# A nanobody against the helical face of KhpA

The only tyrosine in the RNA-binding protein KhpA, as shown here, sat at one edge of a largely helical binding site. Beside it ran a strip of aliphatic side chains, bordered by small hydroxyl groups and basic residues.

Target sequence: MKELVEYIAKSIVDHPEEVSVSEVEGKKAMVLELKVHPDDMGKVIGKQGRIAKSIRTVVSAAAIRENKRVMVEIVQ

Starting nanobody: QVQLVESGGGLVQAGGSLRLSCAASGATSGIDAMTWFRQAPGKEREFVAAVFLGLGKATYLPSVKGRFTISRDNAKNTVYLQMSSLKPEDTAVYYCGGNAYSDSSSEDSKFYWGQGTQVTVSS

This is the structural model for those sequences.
Amino acid sequence: MKELVEYIAKSIVDHPEEVSVSEVEGKKAMVLELKVHPDDMGKVIGKQGRIAKSIRTVVSAAAIRENKRVMVEIVQ
Amino acid sequence: QVQLVESGGGLVQAGGSLRLSCAASGATSGIDAMTWFRQAPGKEREFVAAVFLGLGKATYLPSVKGRFTISRDNAKNTVYLQMSSLKPEDTAVYYCGGNAYSDSSSEDSKFYWGQGTQVTVSS
């Protein structure tokens, strides 16, 4: 799951070398914390947050097929 | 409700090309992302490509970038995966997936899967 988030983010942003994903164990699920260059935050979030929501949905769909609960959080 | 139907899979020799199609029907106006995944025998389903419709950007698994192209025909509600320079390691069942928001809430979405289409690349 971590690599999937990286692939998606790197193809969207202008600074792919600044993309990193960290795994953090949460209360109900594994949390994938996505960091991007500050200038790329708007691209990853998108208008009304729709890009971020789409990324979360794609990743969650893959995780459900593996019987895993995963959440993606975009951090600064 | 959204239904996704894949077609275009088959047997092809290494170095060959195939174009997969994914036809979407039903409540398609809420679709905001279309994807391709694949699953080889004994392996987990892996991401291959996606197009985010609001952004118009395509994303690829690095091992297929430059060989595979995802595209959309908006008039037909159809997404394509053009595969070229195929390798035996591309052998898998390819699944179309789509994220669609419900018409009752812009924050509720569902991810839909197609049935899968087999791609076999012989050496």

All structures were computed, and every verdict on binding was a prediction from the modelled interface, not a measurement. Residues are numbered sequentially along each chain, not by an antibody scheme, and all substitutions were in the binder.

At the start, the binder's CDR2 loop lay against target Tyr7, Ile8, Ser11 and Ile12. CDR1 and CDR3 met the target helix bearing Ser54, Thr57 and Val58, while framework residues covered its far end.

## The central helix and the loops over it

Trial 1 combined D32A, Y101I, S109K and F111L and ranked lower than the starting design. In the binder, Asp32 and Ser109 had hydrogen-bonded to target Ser54 and Thr57, while Tyr101 and Phe111 had rested along the same helix. The variant could not be placed reliably, and no single substitution could be blamed.

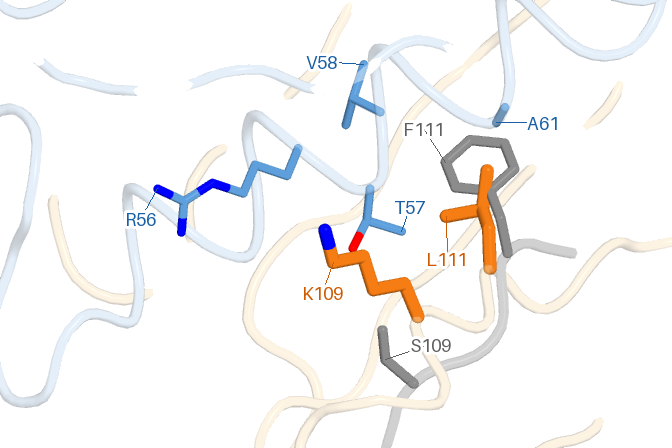
F111L and S109K, with old side chains in gray, new ones in orange, and target Arg56, Thr57, Val58 and Ala61 in blue. Here and below, any dashes link polar atoms that lie close in one sampled model; the text counts only contacts that most of the models share.

Trial 2, A33V with E107R, brought a predicted gain and became the best design so far. In CDR1, Val33 reached target Val58, where alanine had made no lasting contact, and binder Phe52 picked up target Ile51. CDR3 position 107 only grazed target Lys53 before and after. Added nonpolar packing was a plausible cause, although the two substitutions were not separated.

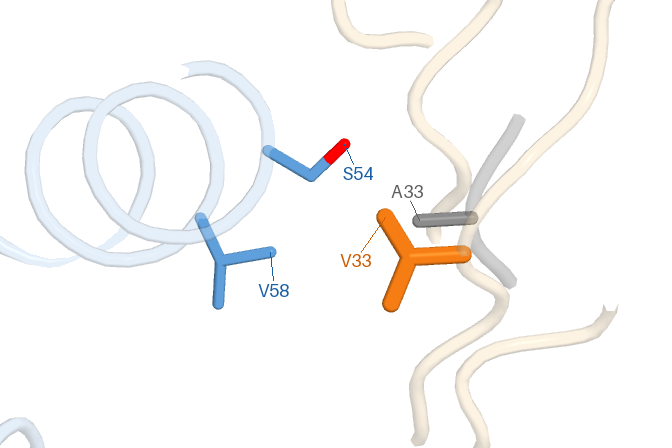
A33V beside target Ser54 and Val58.

## CDR2 and the isoleucine patch

In trial 3, T59K produced a large predicted loss. Binder Thr59 had nestled against target Tyr7, Ile8 and Ser11, hydrogen-bonding to the serine. With lysine, no dependable complex emerged, suggesting that a long, charged side chain did not suit this close fit.

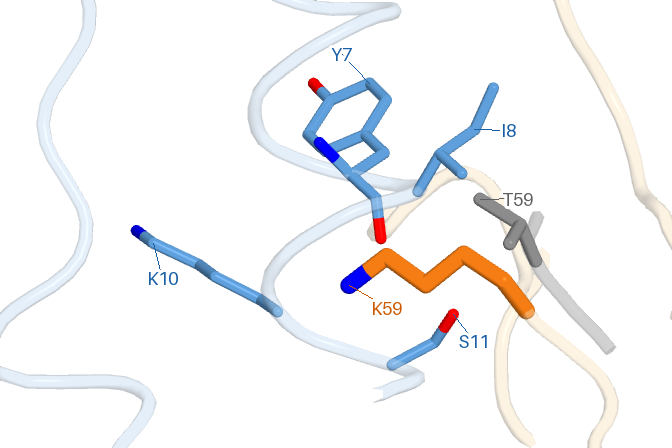
T59K near target Tyr7, Ile8, Lys10 and Ser11.

F52M, in trial 4, was predicted to weaken binding. The ring of binder Phe52 had spanned target Ile8, Ile12, Ile51, Ser54 and Ile55, whereas methionine only brushed the first two. Binder Thr59 also traded its bond to target Ser11 for one to the Tyr7 backbone. A flexible chain apparently could not replace a broad ring bridging the helices.

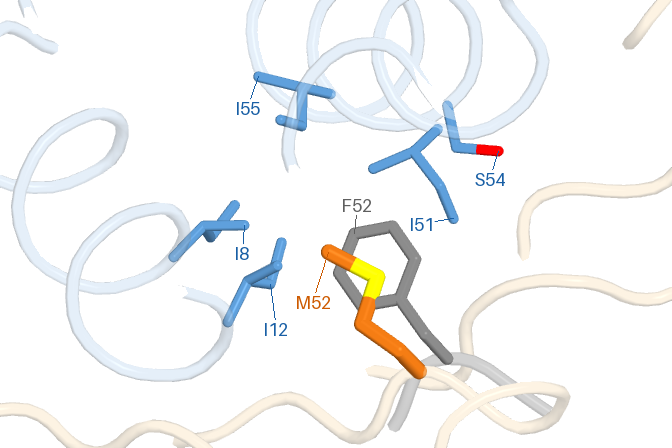
F52M among target Ile8, Ile12, Ile51, Ser54 and Ile55.

## The nonpolar core and its margins

Trial 5 tested D108N, which left the ranking about the same and was not kept. Neither side chain at this CDR3 position held a target contact. Some contacts elsewhere lapsed, including hydrogen bonds to target Ser54 and Thr57, without evident cost.

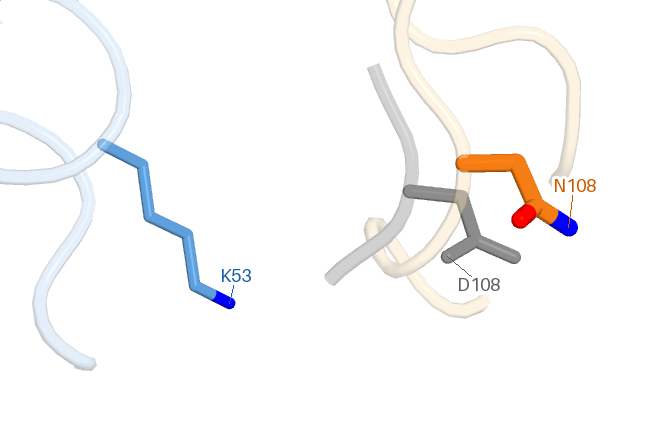
D108N with target Lys53.

With T35L, L55K, D108Y and F111L, trial 6 ranked lower than the best design so far. Binder Leu35 still met target Val58, and position 108 stayed out of contact. Binder Lys55, however, gave up the leucine's hold on target Ile12 and Ile51, and binder Leu111 merely skimmed target Thr57, Val58 and Ala61, which phenylalanine had covered. Thinner nonpolar packing at either spot could have contributed.

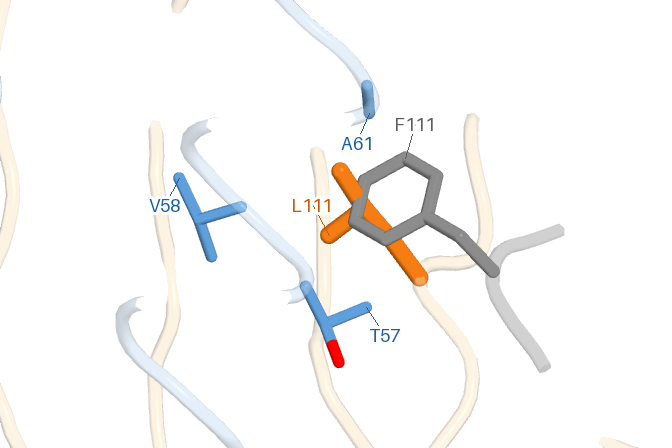
F111L over target Thr57, Val58 and Ala61.

Trial 7 introduced L55R, K57S, S105H and S109A, for a predicted loss. Binder Arg55 made only glancing contact with the target isoleucines that leucine had covered, and binder Ala109 lacked the hydroxyl that had bonded to target Thr57. Binder positions 57 and 105 had little or no contact in either form, making them less likely causes.

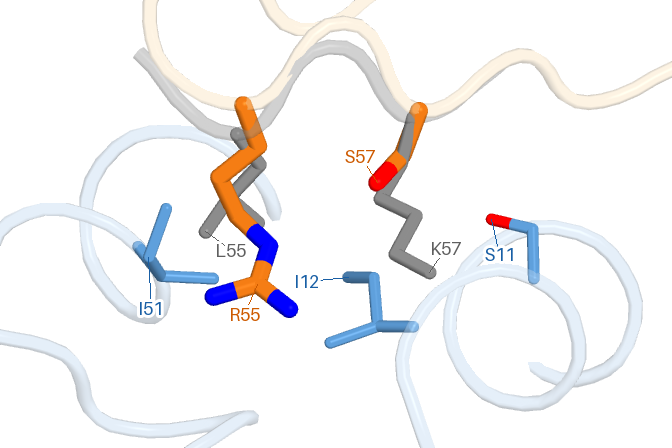
L55R and K57S near target Ser11, Ile12 and Ile51.

The pairing of F52P and N99D in trial 8 ranked far lower. Proline removed the binder's ring from the isoleucine patch and may have distorted CDR2. Aspartate put a charge where binder Asn99 had hydrogen-bonded to target Ser54. No trustworthy placement resulted, and the two effects could not be untangled.

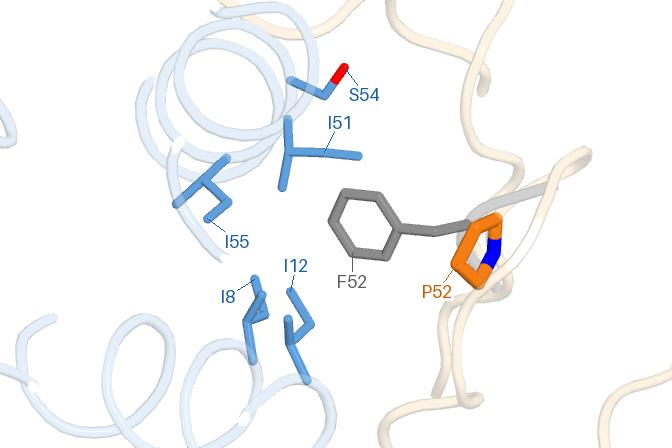
F52P, laid onto the earlier design's pose, with target Ile8, Ile12, Ile51, Ser54 and Ile55.

Trial 9 made F52L alone and gave a predicted loss. Of the ring's contacts, leucine retained only target Ile12. Together with the methionine result, this implied that the patch needed size and shape as well as hydrophobicity.

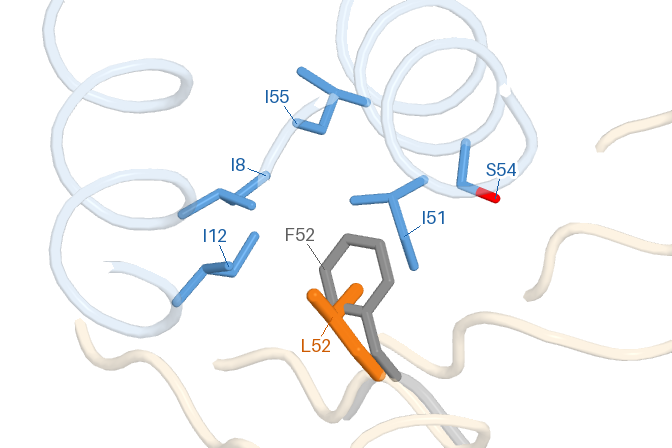
F52L among target Ile8, Ile12, Ile51, Ser54 and Ile55.

## The target helix from Arg50 to Val58

N99E, in trial 10, was predicted to strengthen binding and was carried forward. In CDR3, asparagine had bonded to target Ser54 and leaned on Thr57; glutamate packed against and hydrogen-bonded to both. Its extra methylene probably helped it reach the two hydroxyls. Nearby, binder Ser109 gained a bond to target Lys53, while binder Asp32 lost its bond to target Ser54.

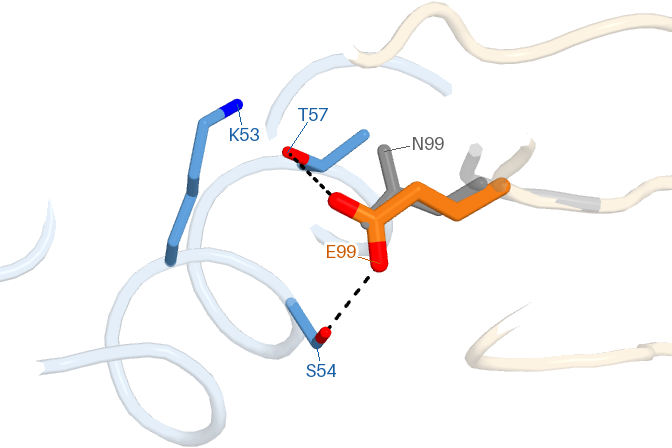
N99E beside target Lys53, Ser54 and Thr57.

Trial 11 joined L55E to Y101L and ranked far lower. Binder Glu55 let go of target Ile12 and scarcely reached Ile51, consistent with a charge being unwelcome on that nonpolar surface. Binder Leu101 lost the tyrosine's hydrogen bond and close packing with target Arg50. Either change could have mattered.

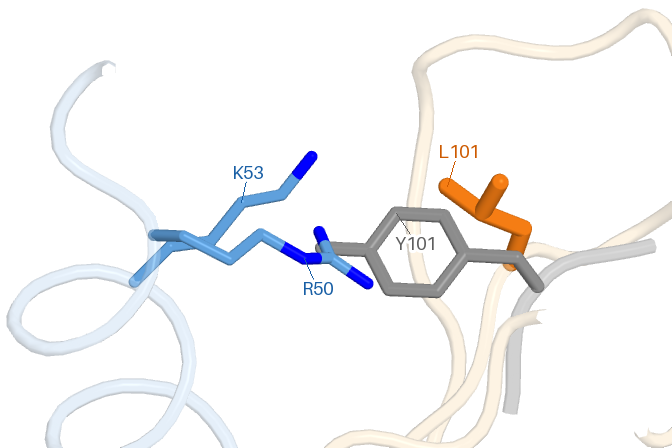
Y101L near target Arg50 and Lys53.

Trial 12 combined D32N, E99D, S106V and F111E, and the predicted loss was large. Binder Asn32 forfeited a salt bridge to target Arg50, the shorter Asp99 held target Thr57 but not Ser54, and binder Glu111 left the surface that phenylalanine had covered. The nanobody shifted on the target, and new packing of binder Val106 against target Lys53 evidently did not compensate.

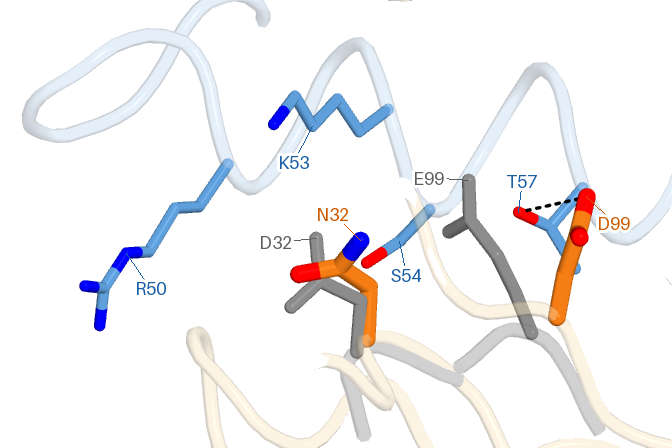
E99D and D32N, with the old binder laid onto the new pose, near target Arg50, Lys53, Ser54 and Thr57.

Y101N and S109M, in trial 13, ranked lower than the best design so far. Binder Asn101 no longer reached target Arg50, and binder Met109 replaced a hydrogen bond to target Lys53 with packing. Framework contacts also rearranged. The lost polar links and ring contact may have outweighed what methionine added.

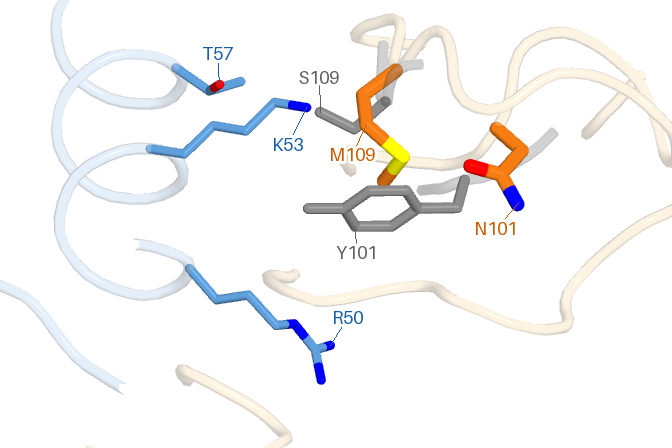
S109M and Y101N beside target Arg50, Lys53 and Thr57.

In trial 14, F52Y, L55A, Y101N and S109F were predicted to weaken binding greatly. The replaced residues had covered the isoleucine patch and hydrogen-bonded to target Arg50 and Lys53. The variant found no reliable position, perhaps because CDR2 and CDR3 were disturbed at once, so tyrosine at binder position 52 could not be judged separately.

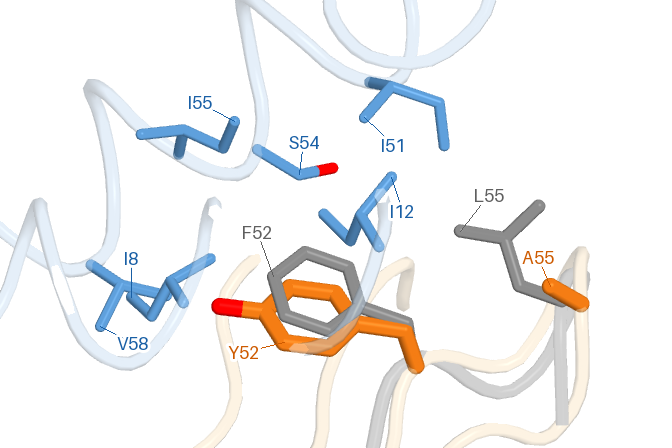
F52Y and L55A, laid onto the earlier design's pose, with target Ile8, Ile12, Ile51, Ser54, Ile55 and Val58.

Trial 15, V33R, ranked far lower. Valine had fitted against target Val58, and arginine yielded no convincing complex. A bulky cation probably had neither room nor a compensating charge in the middle of the interface.

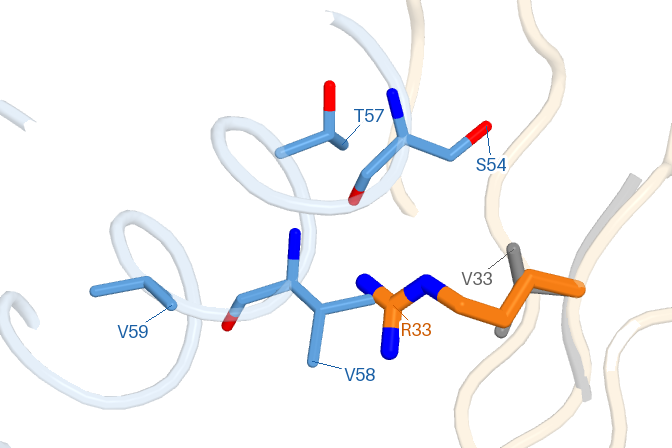
V33R, laid onto the earlier design's pose, with target Ser54, Thr57, Val58 and Val59.

## CDR3 and the basic rim

Trial 16 brought together G54R, A58T, A100E and D108E for a predicted gain, and all four were kept. Binder Glu108 lay against target Arg56 and hydrogen-bonded to target Ser60, where aspartate had held nothing. Binder Arg54 packed against target Arg50 despite their like charges, while binder Thr58 and Glu100 made little or no contact.

The backbone of binder Ser102 and Ser104 now bonded to target Lys53, although binder Ser109 lost its bond to that lysine and Glu99 its bond to target Thr57. The longer reach of Glu108 was an appealing explanation, but no variant isolated it.

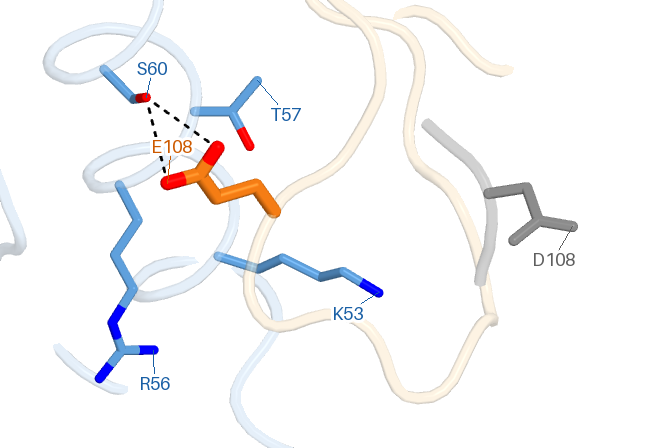
D108E, with the old binder laid onto the new pose, near target Lys53, Arg56, Thr57 and Ser60.

S106A, in trial 17, gave a large predicted loss. The backbone bonds from binder residues 102, 104 and 106 to target Lys53 all disappeared, although one formed from binder Arg107. Since alanine has the same backbone groups, the serine hydroxyl may have acted indirectly by supporting the loop's shape.

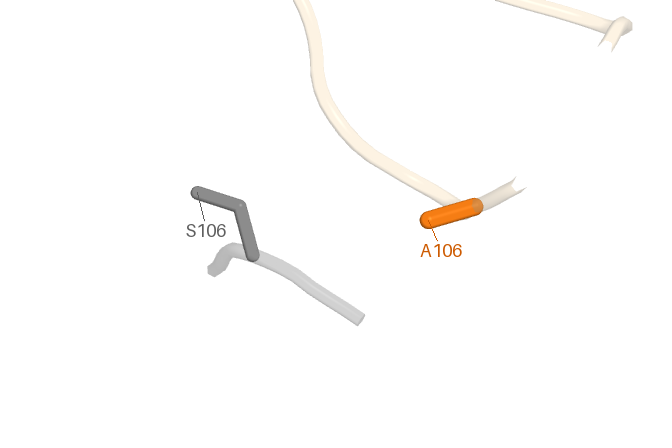
S106A, with the old binder laid onto the new pose and no target residue close enough to be drawn.

Trial 18 tried S104T and K110D, with no clear predicted change, and neither was retained. Binder Thr104 preserved the backbone bond to target Lys53. Binder position 110 only brushed target Thr57 with either charge, which probably explained its tolerance.

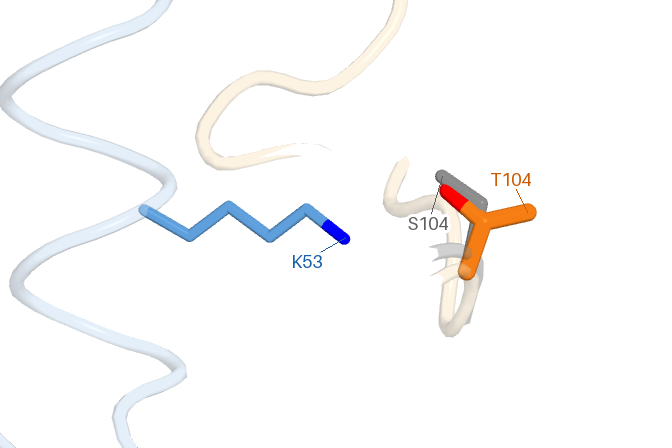
S104T beside target Lys53.

## The interface as a whole

The best design overall came from trial 16 and ranked far higher than the start, with a confidently modelled interface. It carried A33V, G54R, A58T, N99E, A100E, E107R and D108E.

Final nanobody: QVQLVESGGGLVQAGGSLRLSCAASGATSGIDVMTWFRQAPGKEREFVAAVFLRLGKTTYLPSVKGRFTISRDNAKNTVYLQMSSLKPEDTAVYYCGGEEYSDSSSRESKFYWGQGTQVTVSS

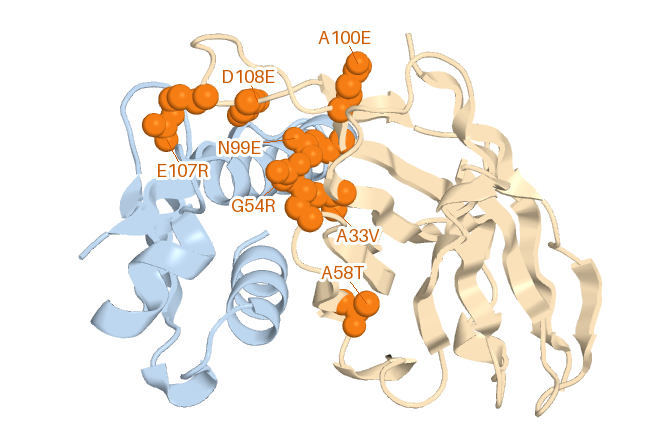
The whole final complex, with the target in pale blue, the binder in pale orange and side chains that differ from the start as orange spheres.

The predictions favored a closely fitted nonpolar core: binder Phe52 and Leu55 on the target's isoleucines, a compact Val33 against target Val58, and binder Phe111 over target Thr57, Val58 and Ala61. At the edge beside target Tyr7, they preferred the small binder Thr59, bonded to target Ser11.

Along the polar rim, they favored glutamate at binder position 99 for target Ser54 and Thr57, and serine at 106 in a loop whose backbone held target Lys53. Other pairings had support only from combined substitutions: binder Asp32 and Tyr101 with target Arg50, binder Glu108 with target Arg56 and Ser60, and binder Arg107, which ended in a salt bridge with target Glu73.

The predictions argued against long cations at binder positions 33 and 59, nonaromatic replacements for Phe52, and alanine at 106. Designs with a charge at binder position 55, or without the ring at 101 or 111, also consistently ranked lower, though always alongside other substitutions.